# Mutating a minibinder against a Luteococcus SRPBCC family protein

The target was an SRPBCC family protein from Luteococcus, or possibly one domain of it.

Target sequence: MTMQYTCEAEIAVARARVVELMADGNRAAEWMPGLASYRAVEGERGRPGSVSELRFDGVPGSGEMIEKVERRDEEHLDVVYLLGPVRNVVHNRFVELPDGRTQWTAEHIFHLPPGMVEGIGEQGQAGFRTNTQRSMETFKAWCEANA

Starting minibinder: MSKYDRFSDEELDKLFDALDKAQEEIKDPEKVFLMPKAIYKAVEEGKTLEEALKIIEEFVKEIPEKYKDYGNKGGALFEEAIEFYYLKYKRRKR

Predicted complex (target, then binder):
Amino acid sequence: MTMQYTCEAEIAVARARVVELMADGNRAAEWMPGLASYRAVEGERGRPGSVSELRFDGVPGSGEMIEKVERRDEEHLDVVYLLGPVRNVVHNRFVELPDGRTQWTAEHIFHLPPGMVEGIGEQGQAGFRTNTQRSMETFKAWCEANA
Amino acid sequence: MSKYDRFSDEELDKLFDALDKAQEEIKDPEKVFLMPKAIYKAVEEGKTLEEALKIIEEFVKEIPEKYKDYGNKGGALFEEAIEFYYLKYKRRKR
Repeated sequence: MTMQYTCEAEIAVARARVVELMADGNRAAEWMPGLASYRAVEGERGRPGSVSELRFDGVPGSGEMIEKVERRDEEHLDVVYLLGPVRNVVHNRFVELPDGRTQWTAEHIFHLPPGMVEGIGEQGQAGFRTNTQRSMETFKAWCEANA
Repeated sequence: MSKYDRFSDEELDKLFDALDKAQEEIKDPEKVFLMPKAIYKAVEEGKTLEEALKIIEEFVKEIPEKYKDYGNKGGALFEEAIEFYYLKYKRRKR
């Protein structure tokens, strides 16, 4: 069973710089509030083929999140996040706009246990999409301030 | 085992029924996303059923100040909401 949506943001920063800033794992905690650790389990953190563990503070007992980077280049970032019974596949695309800005699109696909999509419902799915859009806007603001 | 296991089946039924009613009334997707996270956190902190029900009532009116910043975390931020919806789904199948 899947739940999916696409979100977009335009970033007032050149594409190469956007991609560079997003790939800098040493700065991930600057734009992911609550990130307590980001540690490679296999390969090099953030590189294609790598597996990394993310942990978030502020709520004791938050589970481990596993990040698998499937593809990363000038135009793409394909990542799989594993969290409990859920697999979240994210396809990011970065397109350079004529005025030197970057169009960022993120397609999110959640693979969920059977029947869980129904339990989330349409309003819950809209909630997930709204939260993703807000997260992208936080990166956008940070990226523009650090370009 | 779920953080919710300290509640009886009757208490969980009351909690999920109240949440369903609130979500039918709420039109704001941000409230709908944040409310399960707030309930999960309250239960983890040891709050009573009555305290959790009060949080639901508060969300119907306005996002409580302490939860206004919960919505802006990367992919990891779905954990509490996912666990909540998975528990709700499993209990209703029974």

All structures and binding effects described here were computed, not measured.

## Helix 4 and the neighbouring face of helix 2

The first variant combined F78Q and E79N in the binder's helix 4 and was predicted to bind better than the starting design. Phe78 had rested against the target's Phe110 and Phe128, whereas Gln78 kept only Phe110. Asn79 stayed beside the target's Leu83 but gave up glutamate's contacts with Ser62 and Gly63, including a backbone hydrogen bond. These losses did not explain the gain, although removing a charge next to a leucine may have helped. This variant became the parent for further mutations.

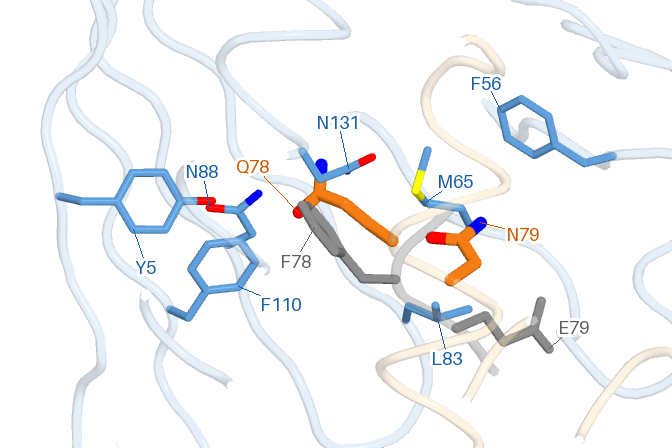
F78Q and E79N near the target's Leu83 and Phe110, with old side chains in gray, new ones in orange and target residues in blue. Throughout, dashed lines are the polar contacts of just the one model drawn; the text counts only contacts that most of the models share.

K37R, in helix 2, left predicted binding about the same. Lys37 had no consistent partner, and arginine only grazed the target's Gly58, so one positive side chain replaced another with little to engage. The parent was retained.

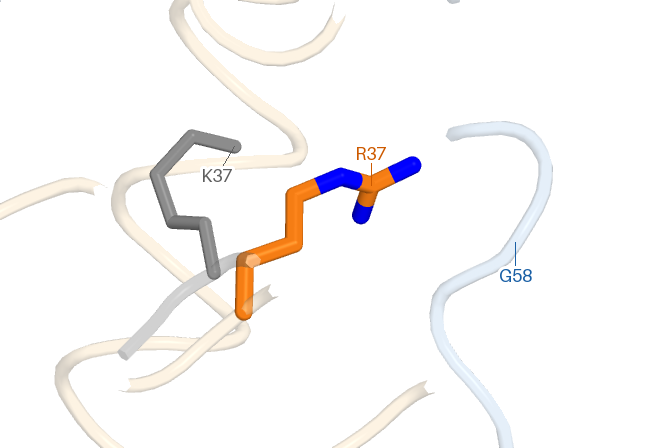
K37R beside the target's Gly58.

With N72D, A76M and Q78F together, the binder was predicted to bind worse. Asp72 turned a faint contact with the target's Arg134 into a salt bridge, Met76 lay against Phe56 as alanine had, and Phe78 reached Phe128 and Asn131 as well as Phe110. A richer set of contacts thus did not guarantee a better prediction. No single mutation could be blamed, and all three were dropped.

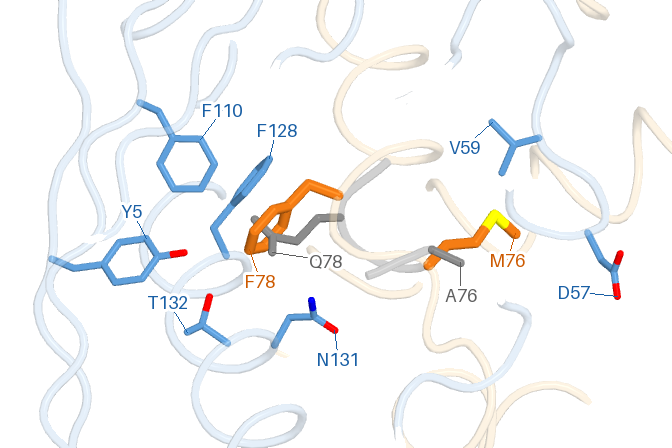
Q78F and A76M with the target's Val59, Phe110, Phe128 and Asn131.

Pairing G75R with Y86M made no appreciable difference to predicted binding. Gly75 had just brushed the target's Phe56, while arginine stretched along Phe56, Met65 and Tyr81 and hydrogen-bonded to Asn88. Met86 kept tyrosine's contacts with the target's Pro85 and Met116 but lost Pro113. A gain and a loss may have cancelled, and the parent stayed.

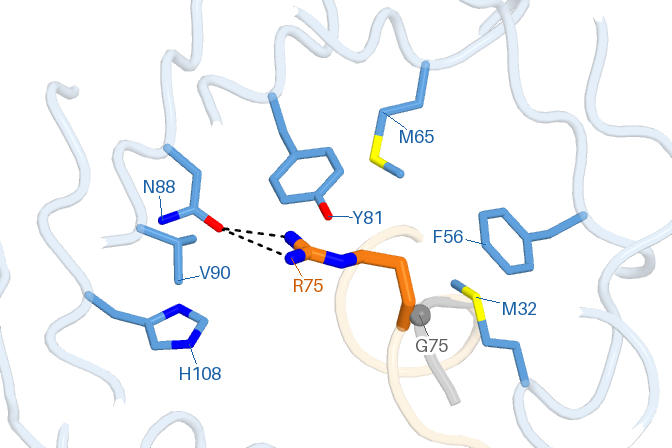
G75R among the target's Phe56, Met65, Tyr81 and Asn88.

## The binder surface around the target's Gln123

The V32A variant was predicted to bind better and became the parent. Both valine and alanine at this helix 2 position touched the target's Gln123. Elsewhere, the binder's Gln23 gained a hydrogen bond to the backbone of the target's Gly119, while the binder's Ile26 lost its backbone bond to Gln123. The smaller side chain perhaps let the two surfaces settle differently.

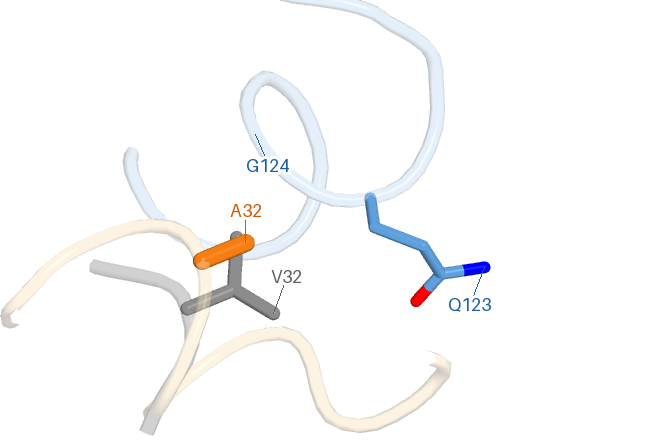
V32A next to the target's Gln123 and Gly124.

Next came I26V in helix 1, also predicted to bind better. Isoleucine had only skimmed the target's Gln123, and valine made no lasting contact, so the benefit was probably indirect. The binder's Lys27 now met Gln123 and its Ala81 met Phe128, although the new bond to Gly119 disappeared. Val26 was carried forward.

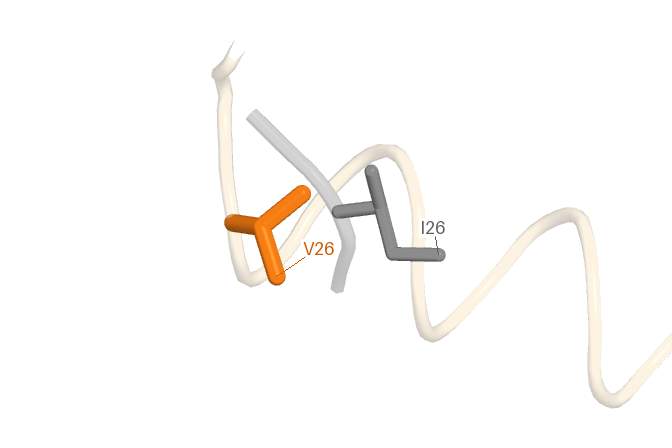
I26V, with no target residue close enough to be drawn.

## The hydrophobic patch around the target's Phe128

For I82T, the prediction was much worse binding. Ile82, in helix 4, had nestled against the target's Leu83, Val86 and Phe128. Threonine kept the first two but lost the aromatic ring. A shorter side chain bearing a hydroxyl presumably suited this greasy patch poorly, and isoleucine stayed.

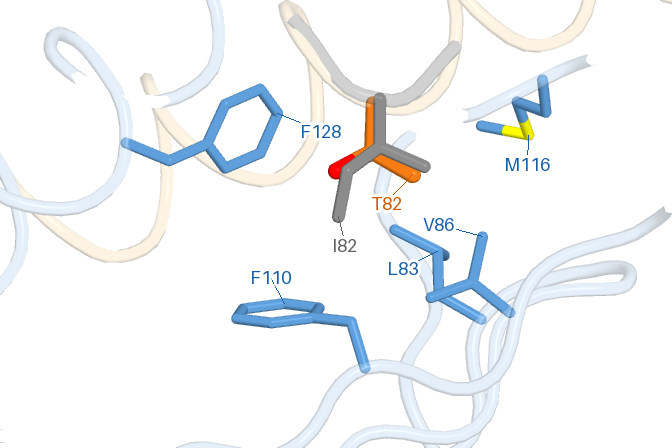
I82T facing the target's Leu83, Val86 and Phe128.

Q78W was predicted to bind about as well as the parent. Gln78 by now touched both Phe110 and Phe128 on the target, and tryptophan extended this to Met65, Leu83, Val86 and Asn88. The site evidently had room for a large ring, but the contacts did not reveal why filling it brought no benefit. Glutamine was kept.

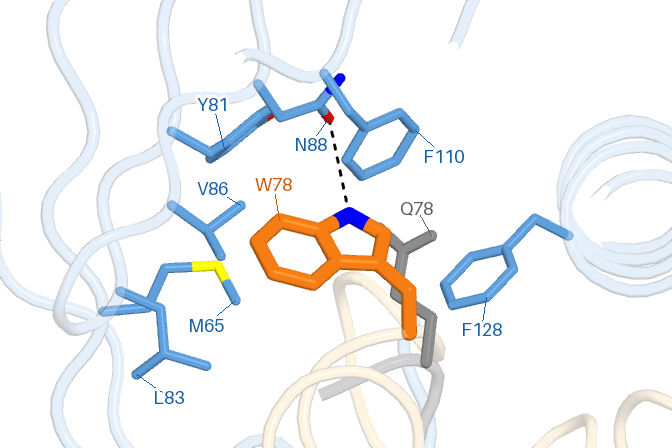
Q78W among the target's Met65, Leu83, Val86, Asn88, Phe110 and Phe128.

Adding a hydroxyl in helix 2 with F33Y gave a variant predicted to bind worse. Tyrosine preserved phenylalanine's contacts with the target's Gly127, Phe128 and Asn131, and even hydrogen-bonded to Asn131. However, the binder's Tyr40 and Asn72 lost hydrogen bonds to the target's Gly61 and Arg134, respectively. Accommodating the hydroxyl may have cost more than its bond repaid, and the mutation was discarded.

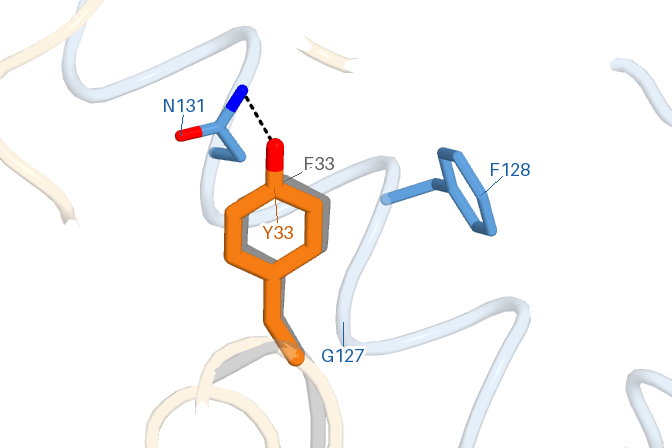
F33Y against the target's Gly127, Phe128 and Asn131.

## Charged residues along the rim

The combination of K27V, E30Q and E83V was predicted to bind far worse, and the binder could no longer be placed reliably on the target. In the parent, Lys27 had touched the target's Gln123, Glu30 had formed a salt bridge with Arg134, and Glu83 had leaned on Ser62. Neutralizing Glu30 was a plausible cause, but it was not tested alone. None of the three was kept.

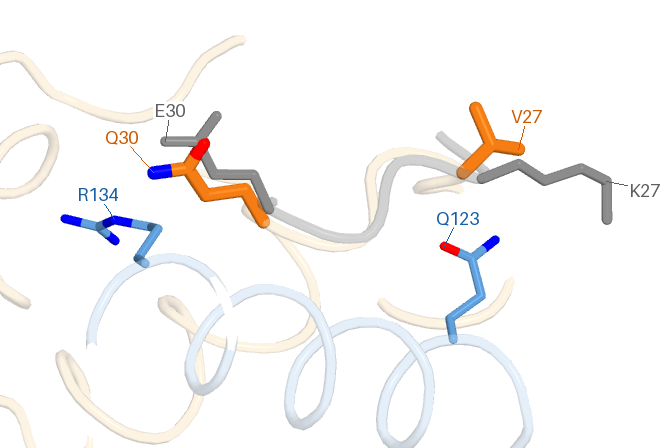
E30Q and K27V with the target's Gln123 and Arg134.

A variant carrying K37R, K41E and E83N was predicted to bind better. Arg37 had no steady partner, Glu41 lay against the target's Val59 where lysine had grazed Pro60, and Asn83 touched Ser62 more lightly than glutamate had. The binder's Pro29 also picked up the target's Thr130. K37R alone had been neutral in an earlier parent, which pointed toward the other two mutations or the combination. All three entered the new parent.

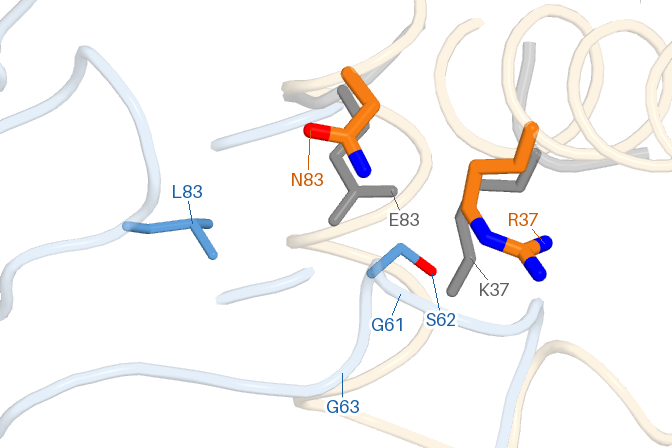
E83N and K37R, with the target's Gly61, Ser62, Gly63 and Leu83.

## Along helix 4 and its surroundings

N79P with A81L was predicted to bind worse and was set aside. Asn79 had by then hydrogen-bonded to the backbone of the target's Ser62 and touched Leu83, whereas proline faced Phe56, Val59 and Met65. Leu81 added the target's Asn131 to alanine's contact with Phe128, but the binder's Phe33 lost Phe128. Proline may have strained the helix, or leucine may have crowded Phe33.

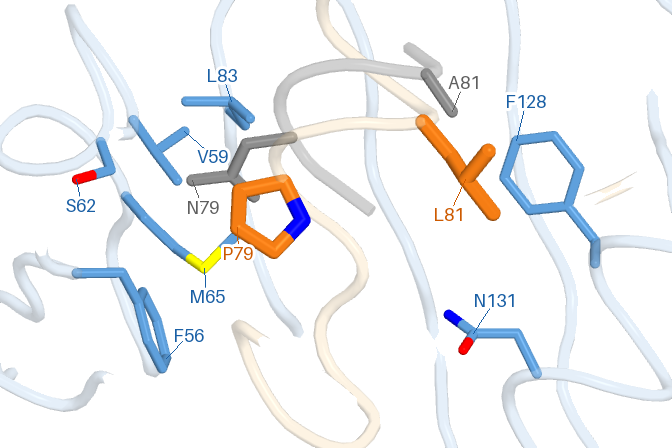
N79P and A81L with the target's Phe56, Val59, Ser62, Met65, Phe128 and Asn131.

Tried in this newer parent, I82T was predicted to bind worse, though less severely than before. Threonine again held on to the target's Leu83 and Val86 and lost Phe128. The same loss in two backgrounds supported the need for a nonpolar side chain long enough to reach that ring. Ile82 remained.

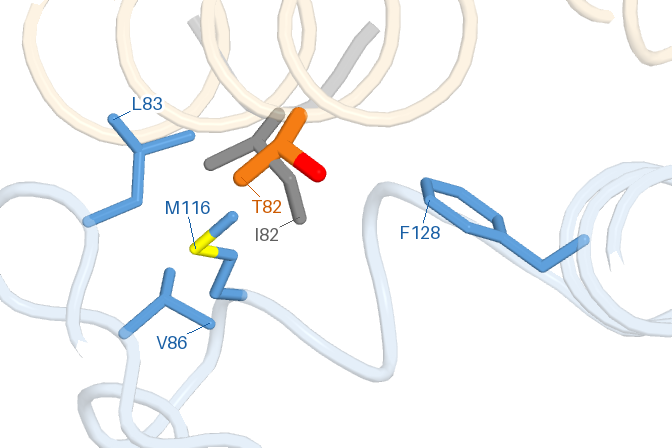
I82T beside the target's Leu83, Val86, Met116 and Phe128.

Together, E24Q and K88W were predicted to bind much worse. Gln24, in helix 1, lost glutamate's slight contact with the target's Gln123. Lys88 had lain against the target's Gly119 and hydrogen-bonded to its backbone, while tryptophan made only glancing contact. The missing bond seemed the likelier cause, although the mutations were not separated. Both were rejected.

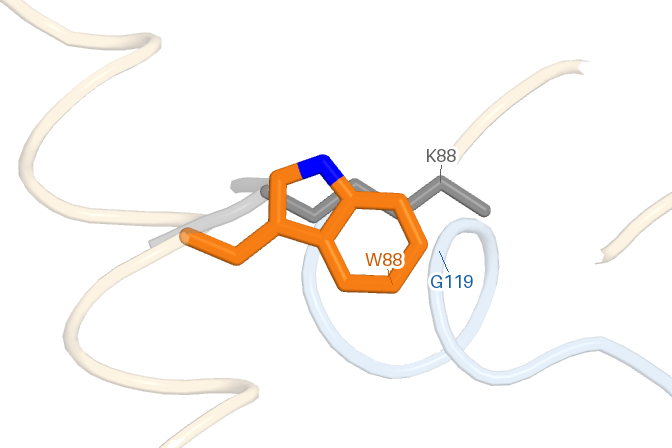
K88W near the target's Gly119.

The variant with K73R and Q78P was predicted to bind worse, so the parent stood. Arg73 brushed the target's Pro33 just as lysine had. Pro78 kept the target's Phe128 but lost Phe110, and the neighbouring Asn79 lost its bond to the target's Ser62. Proline lacks the backbone NH used in helical hydrogen bonding, so it may have distorted this stretch.

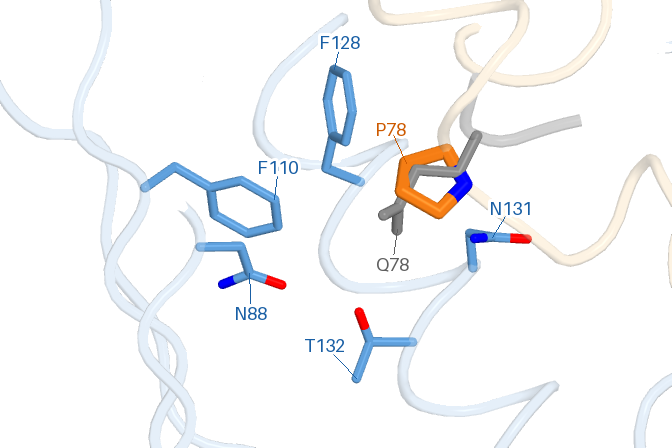
Q78P with the target's Asn88, Phe110, Phe128 and Asn131.

On its own, Y85V was predicted to bind far worse, leaving no trustworthy model of the complex. Tyr85 had spanned the target's Gly119, Ile120 and Phe128. A broad ring can lie over the flat surface a glycine exposes, whereas valine is short and also less favorable in a helix. Tyrosine was retained.

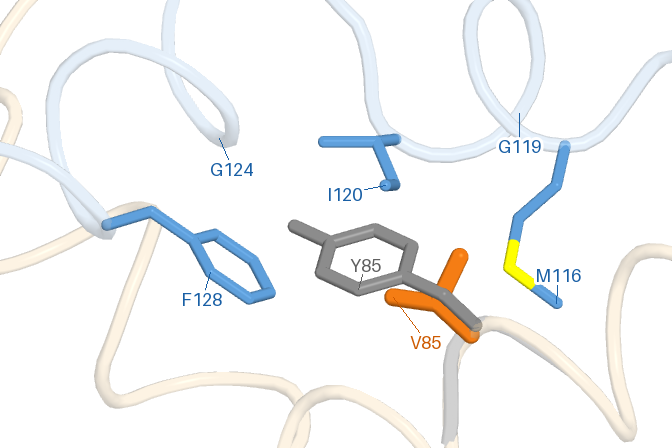
Y85V with the target's Met116, Gly119, Ile120, Gly124 and Phe128.

K73G left predicted binding essentially unchanged and was not adopted. Lysine had only grazed the target's Pro33, and glycine made similarly faint contacts with Pro33, Asn131, Arg134 and Ser135. Some peripheral contacts shifted, but the lysine side chain appeared to contribute little.

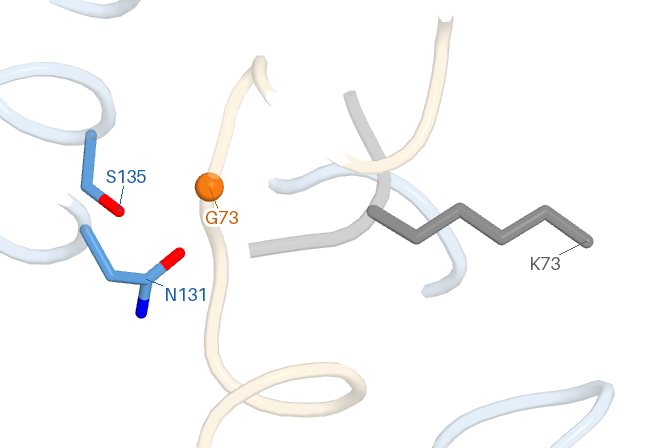
K73G near the target's Asn131 and Ser135, with the old binder laid onto the new pose.

## What this target wants from a binder

The best design carried I26V, V32A, K37R, K41E, F78Q, E79N and E83N. It was predicted to bind far better than the starting design, and its interface was modelled with confidence.

Final sequence: MSKYDRFSDEELDKLFDALDKAQEEVKDPEKAFLMPRAIYEAVEEGKTLEEALKIIEEFVKEIPEKYKDYGNKGGALQNEAINFYYLKYKRRKR

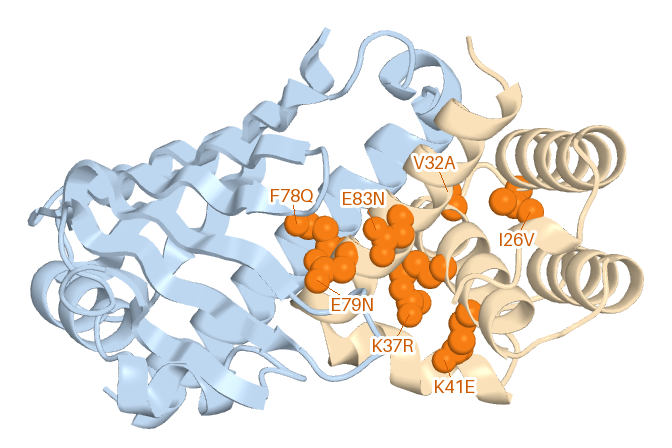
The final complex, with the target in pale blue, the binder in pale orange and side chains that differ from the start as orange spheres.

The predictions favored a nonpolar core around the target's Phe128, with the binder supplying phenylalanine at 33, isoleucine at 82 and a broad aromatic ring at 85. Single mutations supported each of these. The binder's Tyr86 and Tyr89 extended this surface to the target's Met116, though their individual value was not tested.

Around that core, the predictions favored the smaller residues Val26 and Ala32, along with the neutral polar pair Gln78 and Asn79. They also favored keeping the binder's Glu30 opposite the target's Arg134, and its Lys88 by the backbone of the target's Gly119, although that evidence came from combined mutations.

The changes to avoid, by these predictions, were a shorter polar residue at 82, a small one at 85, a hydroxyl on the ring at 33 and, probably, proline within helix 4. Extra bulk at 75 or 78 added contacts, but no variant carrying it was predicted to bind better.